Interviewer: The target is a nuclease A inhibitor family protein from Xanthocytophaga: MNTGENSENSLKQVLLQAAEDLYYPSESDEPFAYFEWDFNGTKPLNEIDVKRFAQQTRQTPVEIQSVDDFFKRVTEVKEWYHEEEIKLVDKFKILKEKIISNLSNVQVYKLGRKEIEAYIVGKTPTGKWAGLSTKLTET

The starting nanobody, numbered sequentially like the target, is: QVQLVESGGGLVQAGGSLRLSCAASGFIRSTAPVAWYRQAPGKEREWVAAIIGPEGSTKYADSVKGRFTISRDNAKNTVYLQMNSLKPEDTAVYYCYVDGYADYWGQGTQVTVSA

Backbone model:
């Protein structure tokens, strides 16, 4: 039962619960972590702001990806999937749905090369920027 | 980068046998699922067989059950497709697929089965 005073705590719990025991597939298979950036919600978020909050330099390469593209591979079922793999796909579908239903203007910022920090970031109902992050290894 | 090199295709008479190989290079988990697909001229690509998980569980399309066998040699990072009792309808380009960090595809190897 939310009081309205803890809507960001409720958001964190919803997203982390949906991401529980999920590992985004890469060479390093990393879990998701919650983040929230204390940023003036009346201003648009840009890649310079993302790099600053992620404690990266302005020279760090960035790729911006839609949430649909980021989740495309993990939400597809293949012909050889058994029940366990289908359940995993369903969990990623639920995670994606929780992200897009609880945040607006969601984009994925991939920072770095080879060792990539991925930030799935959107705007909260209270006007802050928050979401889930994970780490990728792509060589 | 992950790279897949297929080999073993060729021309064979009906009733004959071929063994396809898919050698992988780069960083792939030994438990990554590996599958064979095929595509005949004018048809959509279709799944043929897969080997899944560390126990090497196998799965086959109905059209090849009992004739094709998928196997894996983890020491060589290679997956095989043994194709026995070949029929002209098995004629296709055969593709190796690895369900790893992304969708990894080989370039394909031609199998032609003559009557």
């Amino acid at each position: 039962m939310n009081t309205g005073e803890n809507s960001e705590n409720s958001l964190k719990q919803v997203l982390l619960q949906a991401a529980e025991d999920l590992y985004y597939p890469s060479e390093s298979d990393e879990p998701f972590a919650y983040f929230e950036w204390d940023f003036n919600g009346t201003k648009p978020l840009n890649e310079i702001d993302v790099k600053r909050f992620a404690q990266q330099t302005r020279q760090t390469p960035v790729e911006i990806q839609s949430v649909d593209d980021f989740f495309k591979r993990v939400t597809e079922v293949k012909e050889w999937y058994h029940e366990e793999e289908i359940k995993l796909v369903d969990k990623f579908k639920i995670l994606k749905e929780k992200i897009i239903s609880n945040l607006s203007n969601v984009q994925v910022y991939k920072l770095g090369r080879k060792e990539i920090e991925a930030y799935i970031v959107g705007k909260t109902p209270t006007g802050k920027w928050a979401g889930l992050s994970t780490k990728l290894t792509e060589t | 980068q992950v790279q897949l090199v297929e080999s073993g295709g060729g021309l064979v008479q009906a009733g004959g046998s071929l063994r396809l190989s898919c050698a992988a290079s780069g960083f792939i988990r030994s438990t990554a699922p590996v599958a064979w697909y095929r595509q005949a001229p004018g048809k959509e690509r279709e799944w043929v067989a897969a080997i899944i998980g560390p126990e090497g569980s196998t799965k086959y399309a109905d059209s090849v059950k009992g004739r094709f066998t998928i196997s894996r040699d983890n020491a060589k990072n290679t997956v095989y497709l043994q194709m026995n009792s070949l029929k002209p309808e098995d004629t296709a380009v055969y593709y190796c697929y690895v369900d790893g960090y992304a969708d990894y595809w080989g370039q394909g190897t031609q199998v032609t089965v003559s009557a």

Designer: Every structure and binding effect here is a computer prediction, not a measurement.

Interviewer: The first candidate pairs I52S in CDR2 with G100L in CDR3. I52 rests against target W80, and G100's backbone hydrogen-bonds to target R73. Is it predicted to bind more or less avidly?

Designer: More avidly, so it becomes the baseline. S52 hydrogen-bonds to target H82 and E85, while L100 lies against target P25 and S26. Both a polar partner and added nonpolar contact could help, but their effects can't be separated.

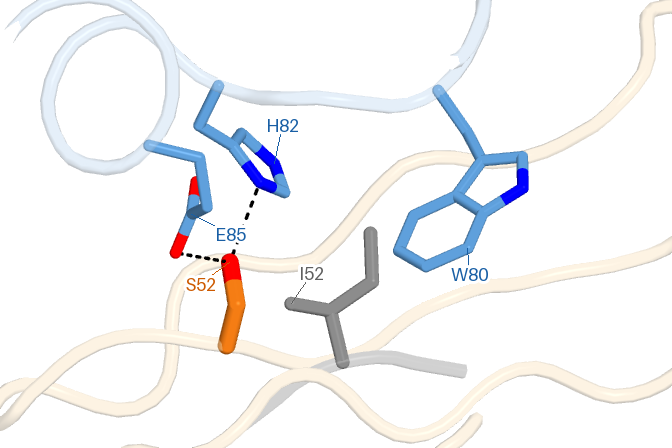
I52S near target W80, H82 and E85, with the old side chain gray, the new one orange and target residues blue. Only one of the repeated predictions is pictured each time, with dashes for its possible hydrogen bonds; some don't hold up in repeat predictions, and the text doesn't count them.

Interviewer: Would you expect D99W with Y101N, both in CDR3, to help engagement? D99 forms salt bridges with target R73 and K78. Y101 touches target S26, E27 and E138, hydrogen-bonding to E27.

Designer: No, they should hinder it. W99 meets target P25, R73 and W80, while N101 touches E138 and bonds to R73 through its backbone. The lost salt bridges and E27 contacts may both matter.

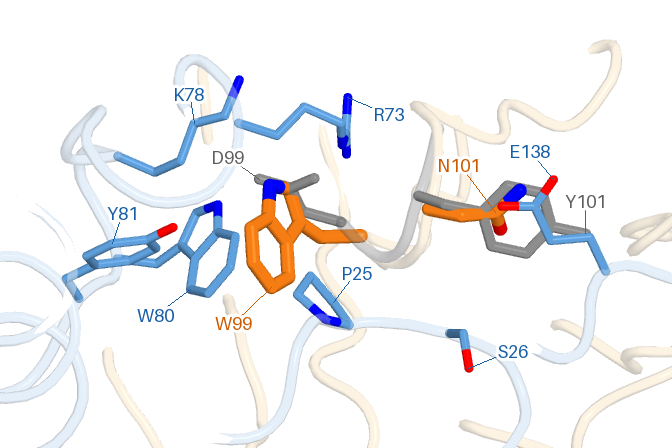
D99W and Y101N near target P25, R73, K78, W80 and E138.

Interviewer: G53 in CDR2 only grazes target E84 and E85. How does G53Q affect predicted recognition?

Designer: Recognition suffers. Glutamine merely brushes E85, and binder P33 loses touch with that residue. The loop may need glycine's compactness or flexibility.

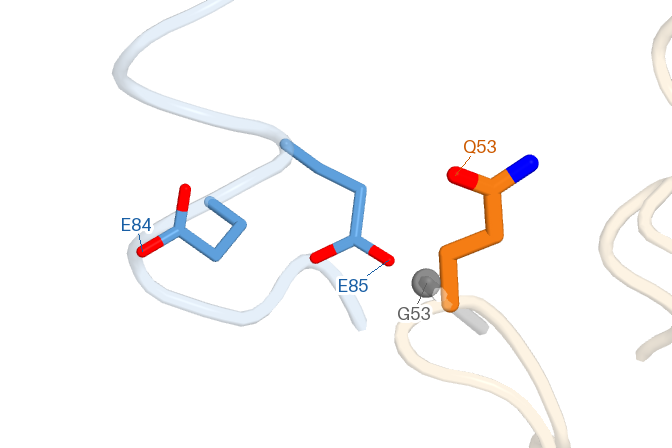
G53Q beside target E84 and E85.

Interviewer: Does Y101F alone push modelled affinity up or down? It removes the hydroxyl from the tyrosine that bonds to target E27.

Designer: Down. The ring moves to target P25, R73 and V74, leaving E27 behind. The hydroxyl probably helps position an aromatic ring here.

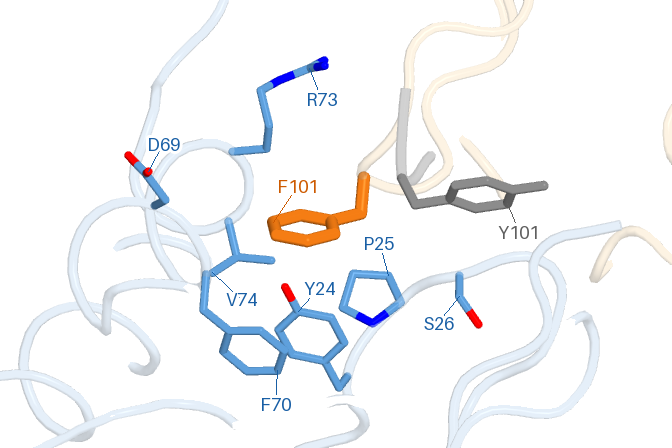
Y101F near target P25, R73 and V74.

Interviewer: Binder Y97, in CDR3, lies against target K78 and W80 and hydrogen-bonds to K78. Is Y97R predicted to bind more or less avidly than the baseline?

Designer: Far less avidly, with no reliable bound structure emerging. Arginine presumably sacrifices the ring's fit while bringing positive charge near K78.

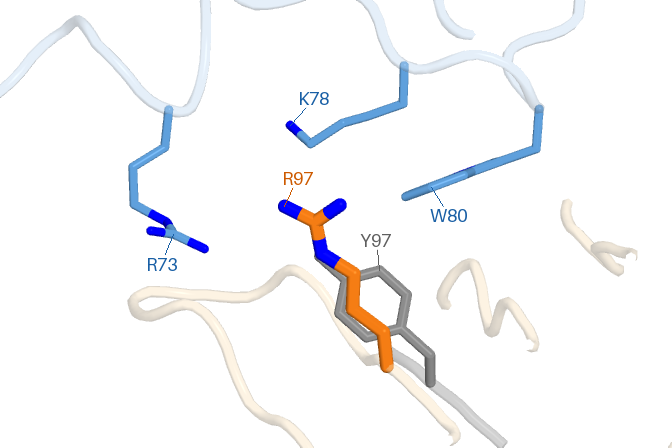
Y97R with target R73, K78 and W80.

Interviewer: Would you expect S52T to help? The baseline serine hydrogen-bonds to target H82 and E85.

Designer: No, it should hinder engagement badly. T52 keeps the E85 bond and touches target W80, but loses H82. Its extra methyl group may crowd a tight site.

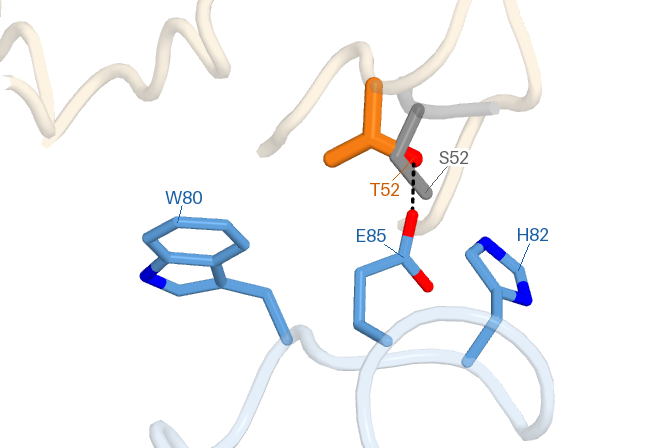
S52T with target W80, H82 and E85.

Interviewer: What does D99L do to predicted recognition? It replaces the aspartate paired with target R73 and K78.

Designer: Recognition suffers. Leucine only skims target R73, E76, K78 and Y81, and binder A102 loses its backbone bond to R73. A bulky nonpolar group seems a poor match for these charged neighbors.

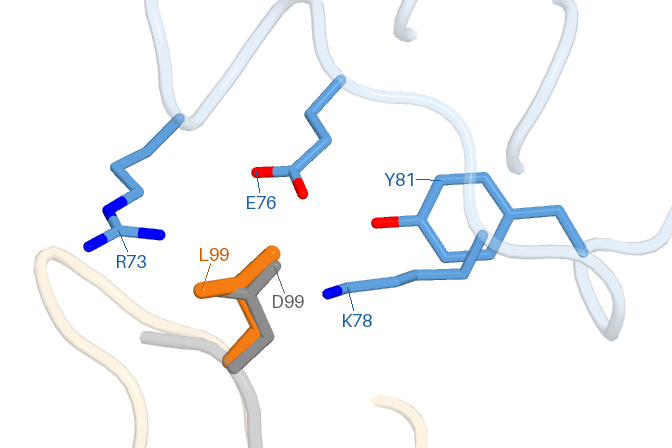
D99L among target R73, E76, K78 and Y81.

Interviewer: Which way does Y97K move modelled affinity, replacing the ring that meets target K78 and W80?

Designer: Sharply down, and no convincing complex forms. Like arginine, lysine probably puts an unwelcome positive charge beside K78.

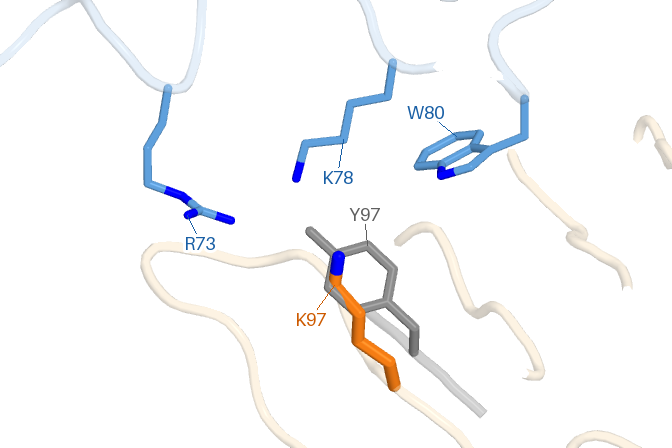
Y97K with target R73, K78 and W80.

Interviewer: And Y97H, which puts a smaller ring in that same position? Is predicted binding more or less avid?

Designer: Less avid, though the drop is milder. Histidine hardly reaches target K78 and loses W80. It seems too short to do tyrosine's job.

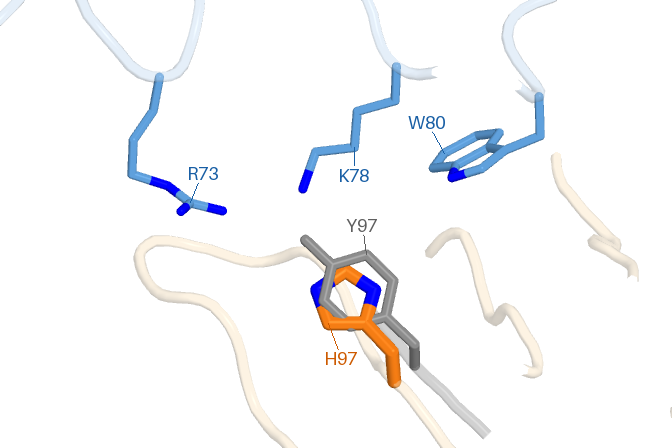
Y97H with target R73, K78 and W80.

Interviewer: Should S52A help engagement? It removes the hydroxyl from the serine bonded to target H82 and E85.

Designer: No, it should hinder it severely, and the prediction settles on no dependable binding mode. Taken with threonine, this suggests the site needs both a hydroxyl and small size.

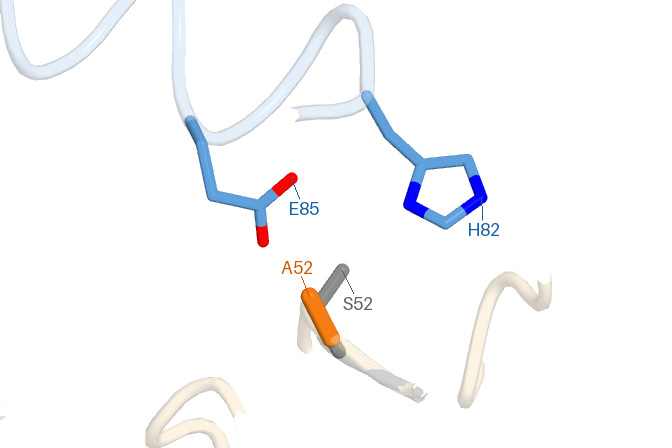
S52A laid onto the earlier design's pose, beside target H82 and E85.

Interviewer: I28, in CDR1, has no consistent contact with the target. What does I28T do to predicted recognition?

Designer: Recognition improves, making this the baseline. T28 forms a hydrogen bond with target E27, backbone to backbone, although binder F27 leaves target S28. The new bond doesn't involve the side chain, so threonine may act by changing how the loop sits.

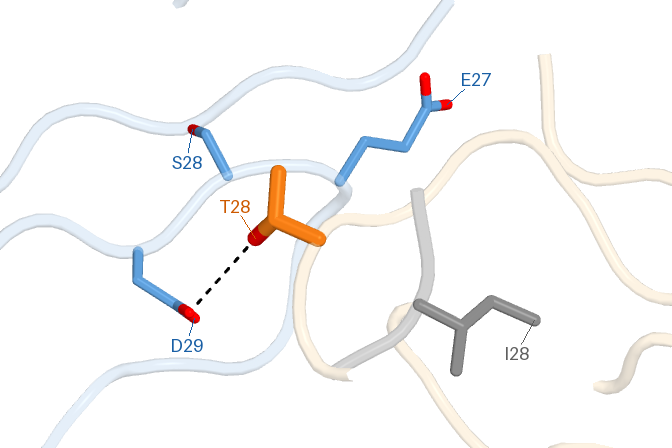
I28T near target E27, S28 and D29, with the old binder laid onto the new pose.

Interviewer: Next come P54S and D99G together. P54, in CDR2, just grazes target E84, and D99 has its salt bridges to target R73 and K78. Does modelled affinity go up or down?

Designer: Neither, it seems, so the baseline stays. S54 hydrogen-bonds to E84 through backbone and side chain, while G99 makes no lasting contact. A gain in CDR2 could be offsetting a loss in CDR3, but this pair can't establish that.

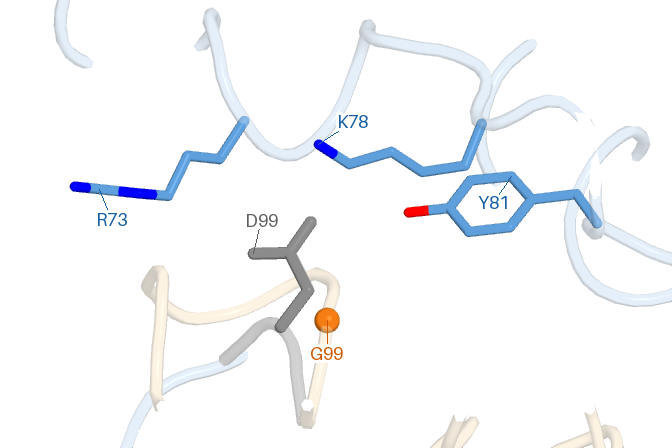
D99G with target R73, K78 and Y81.

Interviewer: Is P54R alone, replacing that proline at the edge of target E84, predicted to bind more or less avidly?

Designer: More avidly, and it becomes the baseline. R54 rests against E84 and bonds to it through its backbone. Binder G53 and E55 gain backbone bonds to target E85 and E84 respectively, and S52 switches from E85 to E84. Serine at 54 also made a backbone bond, so removing proline probably lets the loop settle. Arginine's charge may suit this acidic patch, though no salt bridge appears.

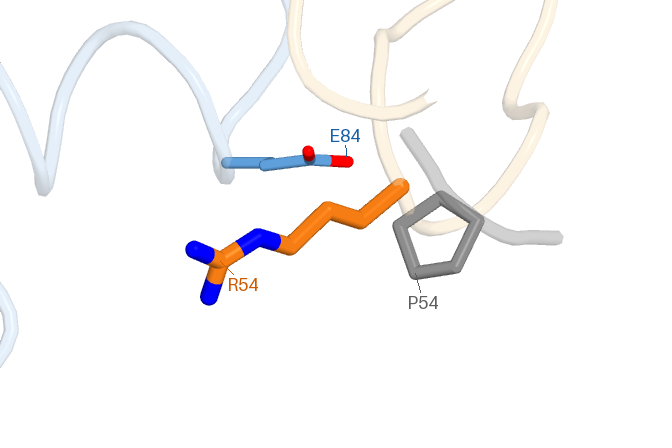
P54R beside target E84.

Interviewer: Would you expect Y101V to help? The tyrosine still touches target S26, E27 and E138, and bonds to E27.

Designer: No, predicted engagement seems unaffected, so tyrosine stays. V101 lies against target Y24, P25 and S26, with backbone bonds to P25 and R73. These may compensate, suggesting that the E27 bond is replaceable.

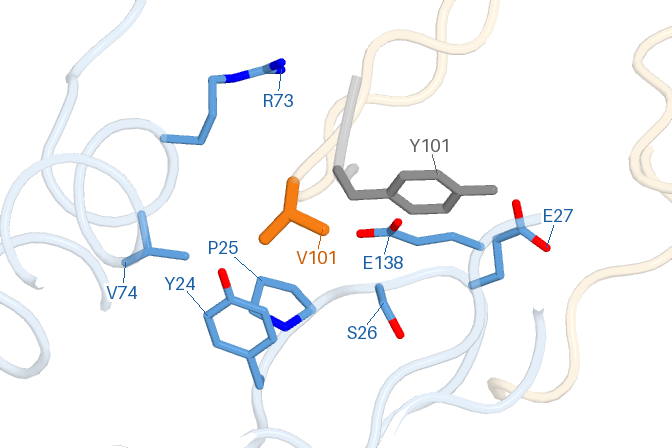
Y101V near target Y24, P25, S26, E27 and R73.

Interviewer: How does Y97N affect predicted recognition, given tyrosine's contacts with target K78 and W80?

Designer: Recognition suffers greatly. Asparagine scarcely reaches either, and binder D99's new contacts with target W80 and Y81 don't rescue it. Asparagine is neutral, so positive charge can't be the whole problem at 97. Tyrosine's ring and reach appear to matter.

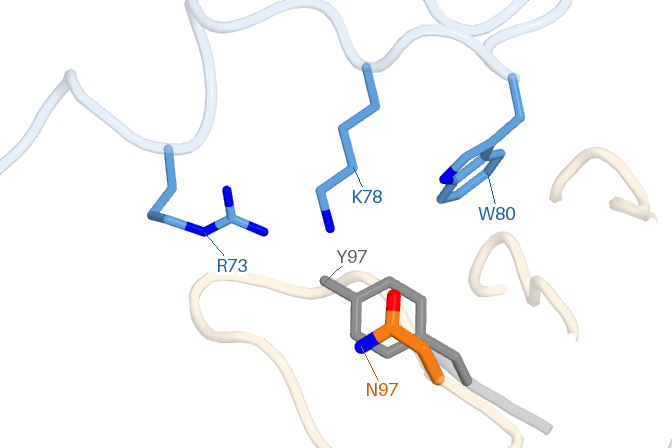
Y97N with target R73, K78 and W80.

Interviewer: On the current baseline, does Y101F, removing the hydroxyl from the tyrosine bonded to target E27, move modelled affinity up or down?

Designer: Down again. This time the ring stays by target S26 and E27, touches P25, and its backbone bonds to R73. However, the E27 hydrogen bond and E138 contact are gone. Valine coped without them, so perhaps a large ring needs the hydroxyl while a small residue can settle differently.

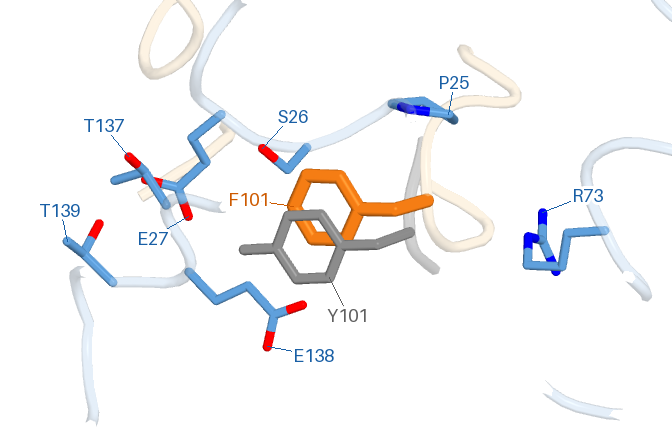
Y101F near target P25, S26, E27, R73 and E138.

Interviewer: Which design comes out best overall?

Designer: The one carrying I28T, I52S, P54R and G100L. It is predicted to bind far better than the start, with a confidently modelled interface: QVQLVESGGGLVQAGGSLRLSCAASGFTRSTAPVAWYRQAPGKEREWVAAISGREGSTKYADSVKGRFTISRDNAKNTVYLQMNSLKPEDTAVYYCYVDLYADYWGQGTQVTVSA

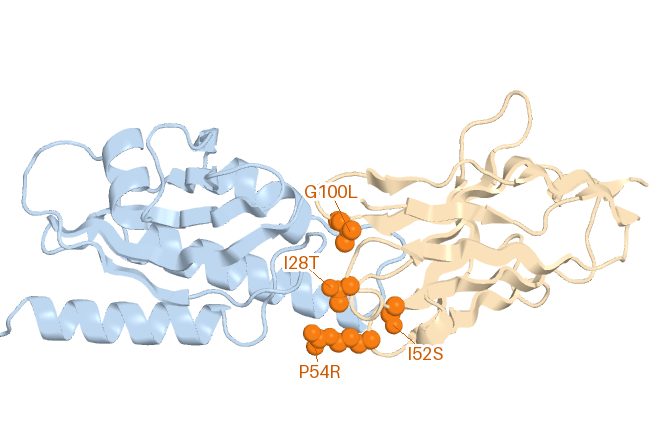
The final complex, with the target pale blue, the binder pale orange and side chains that differ from the start as orange spheres.

Interviewer: What does this target want from a binder?

Designer: The predictions favor surrounding target W80 with binder P33, A35, Y37, W47, A50, K59 and Y97. Of those, only 97 is varied here, and it prefers tyrosine to every shorter or positively charged replacement tried.

At target E84 and E85, they favor a CDR2 that offers backbone hydrogen bonds, with serine at 52, glycine at 53 and arginine rather than proline at 54. Threonine or alanine at 52 and glutamine at 53 are best avoided.

Target R73 and K78 pair with binder D99, and R73 also with D103. Bulky nonpolar residues at 99 look unfavorable, while glycine appears tolerable alongside P54S.

Around target P25 to E27, the predictions favor threonine at binder position 28 and tyrosine or valine at 101, but not phenylalanine. Leucine at 100 is retained, though its own contribution remains unknown.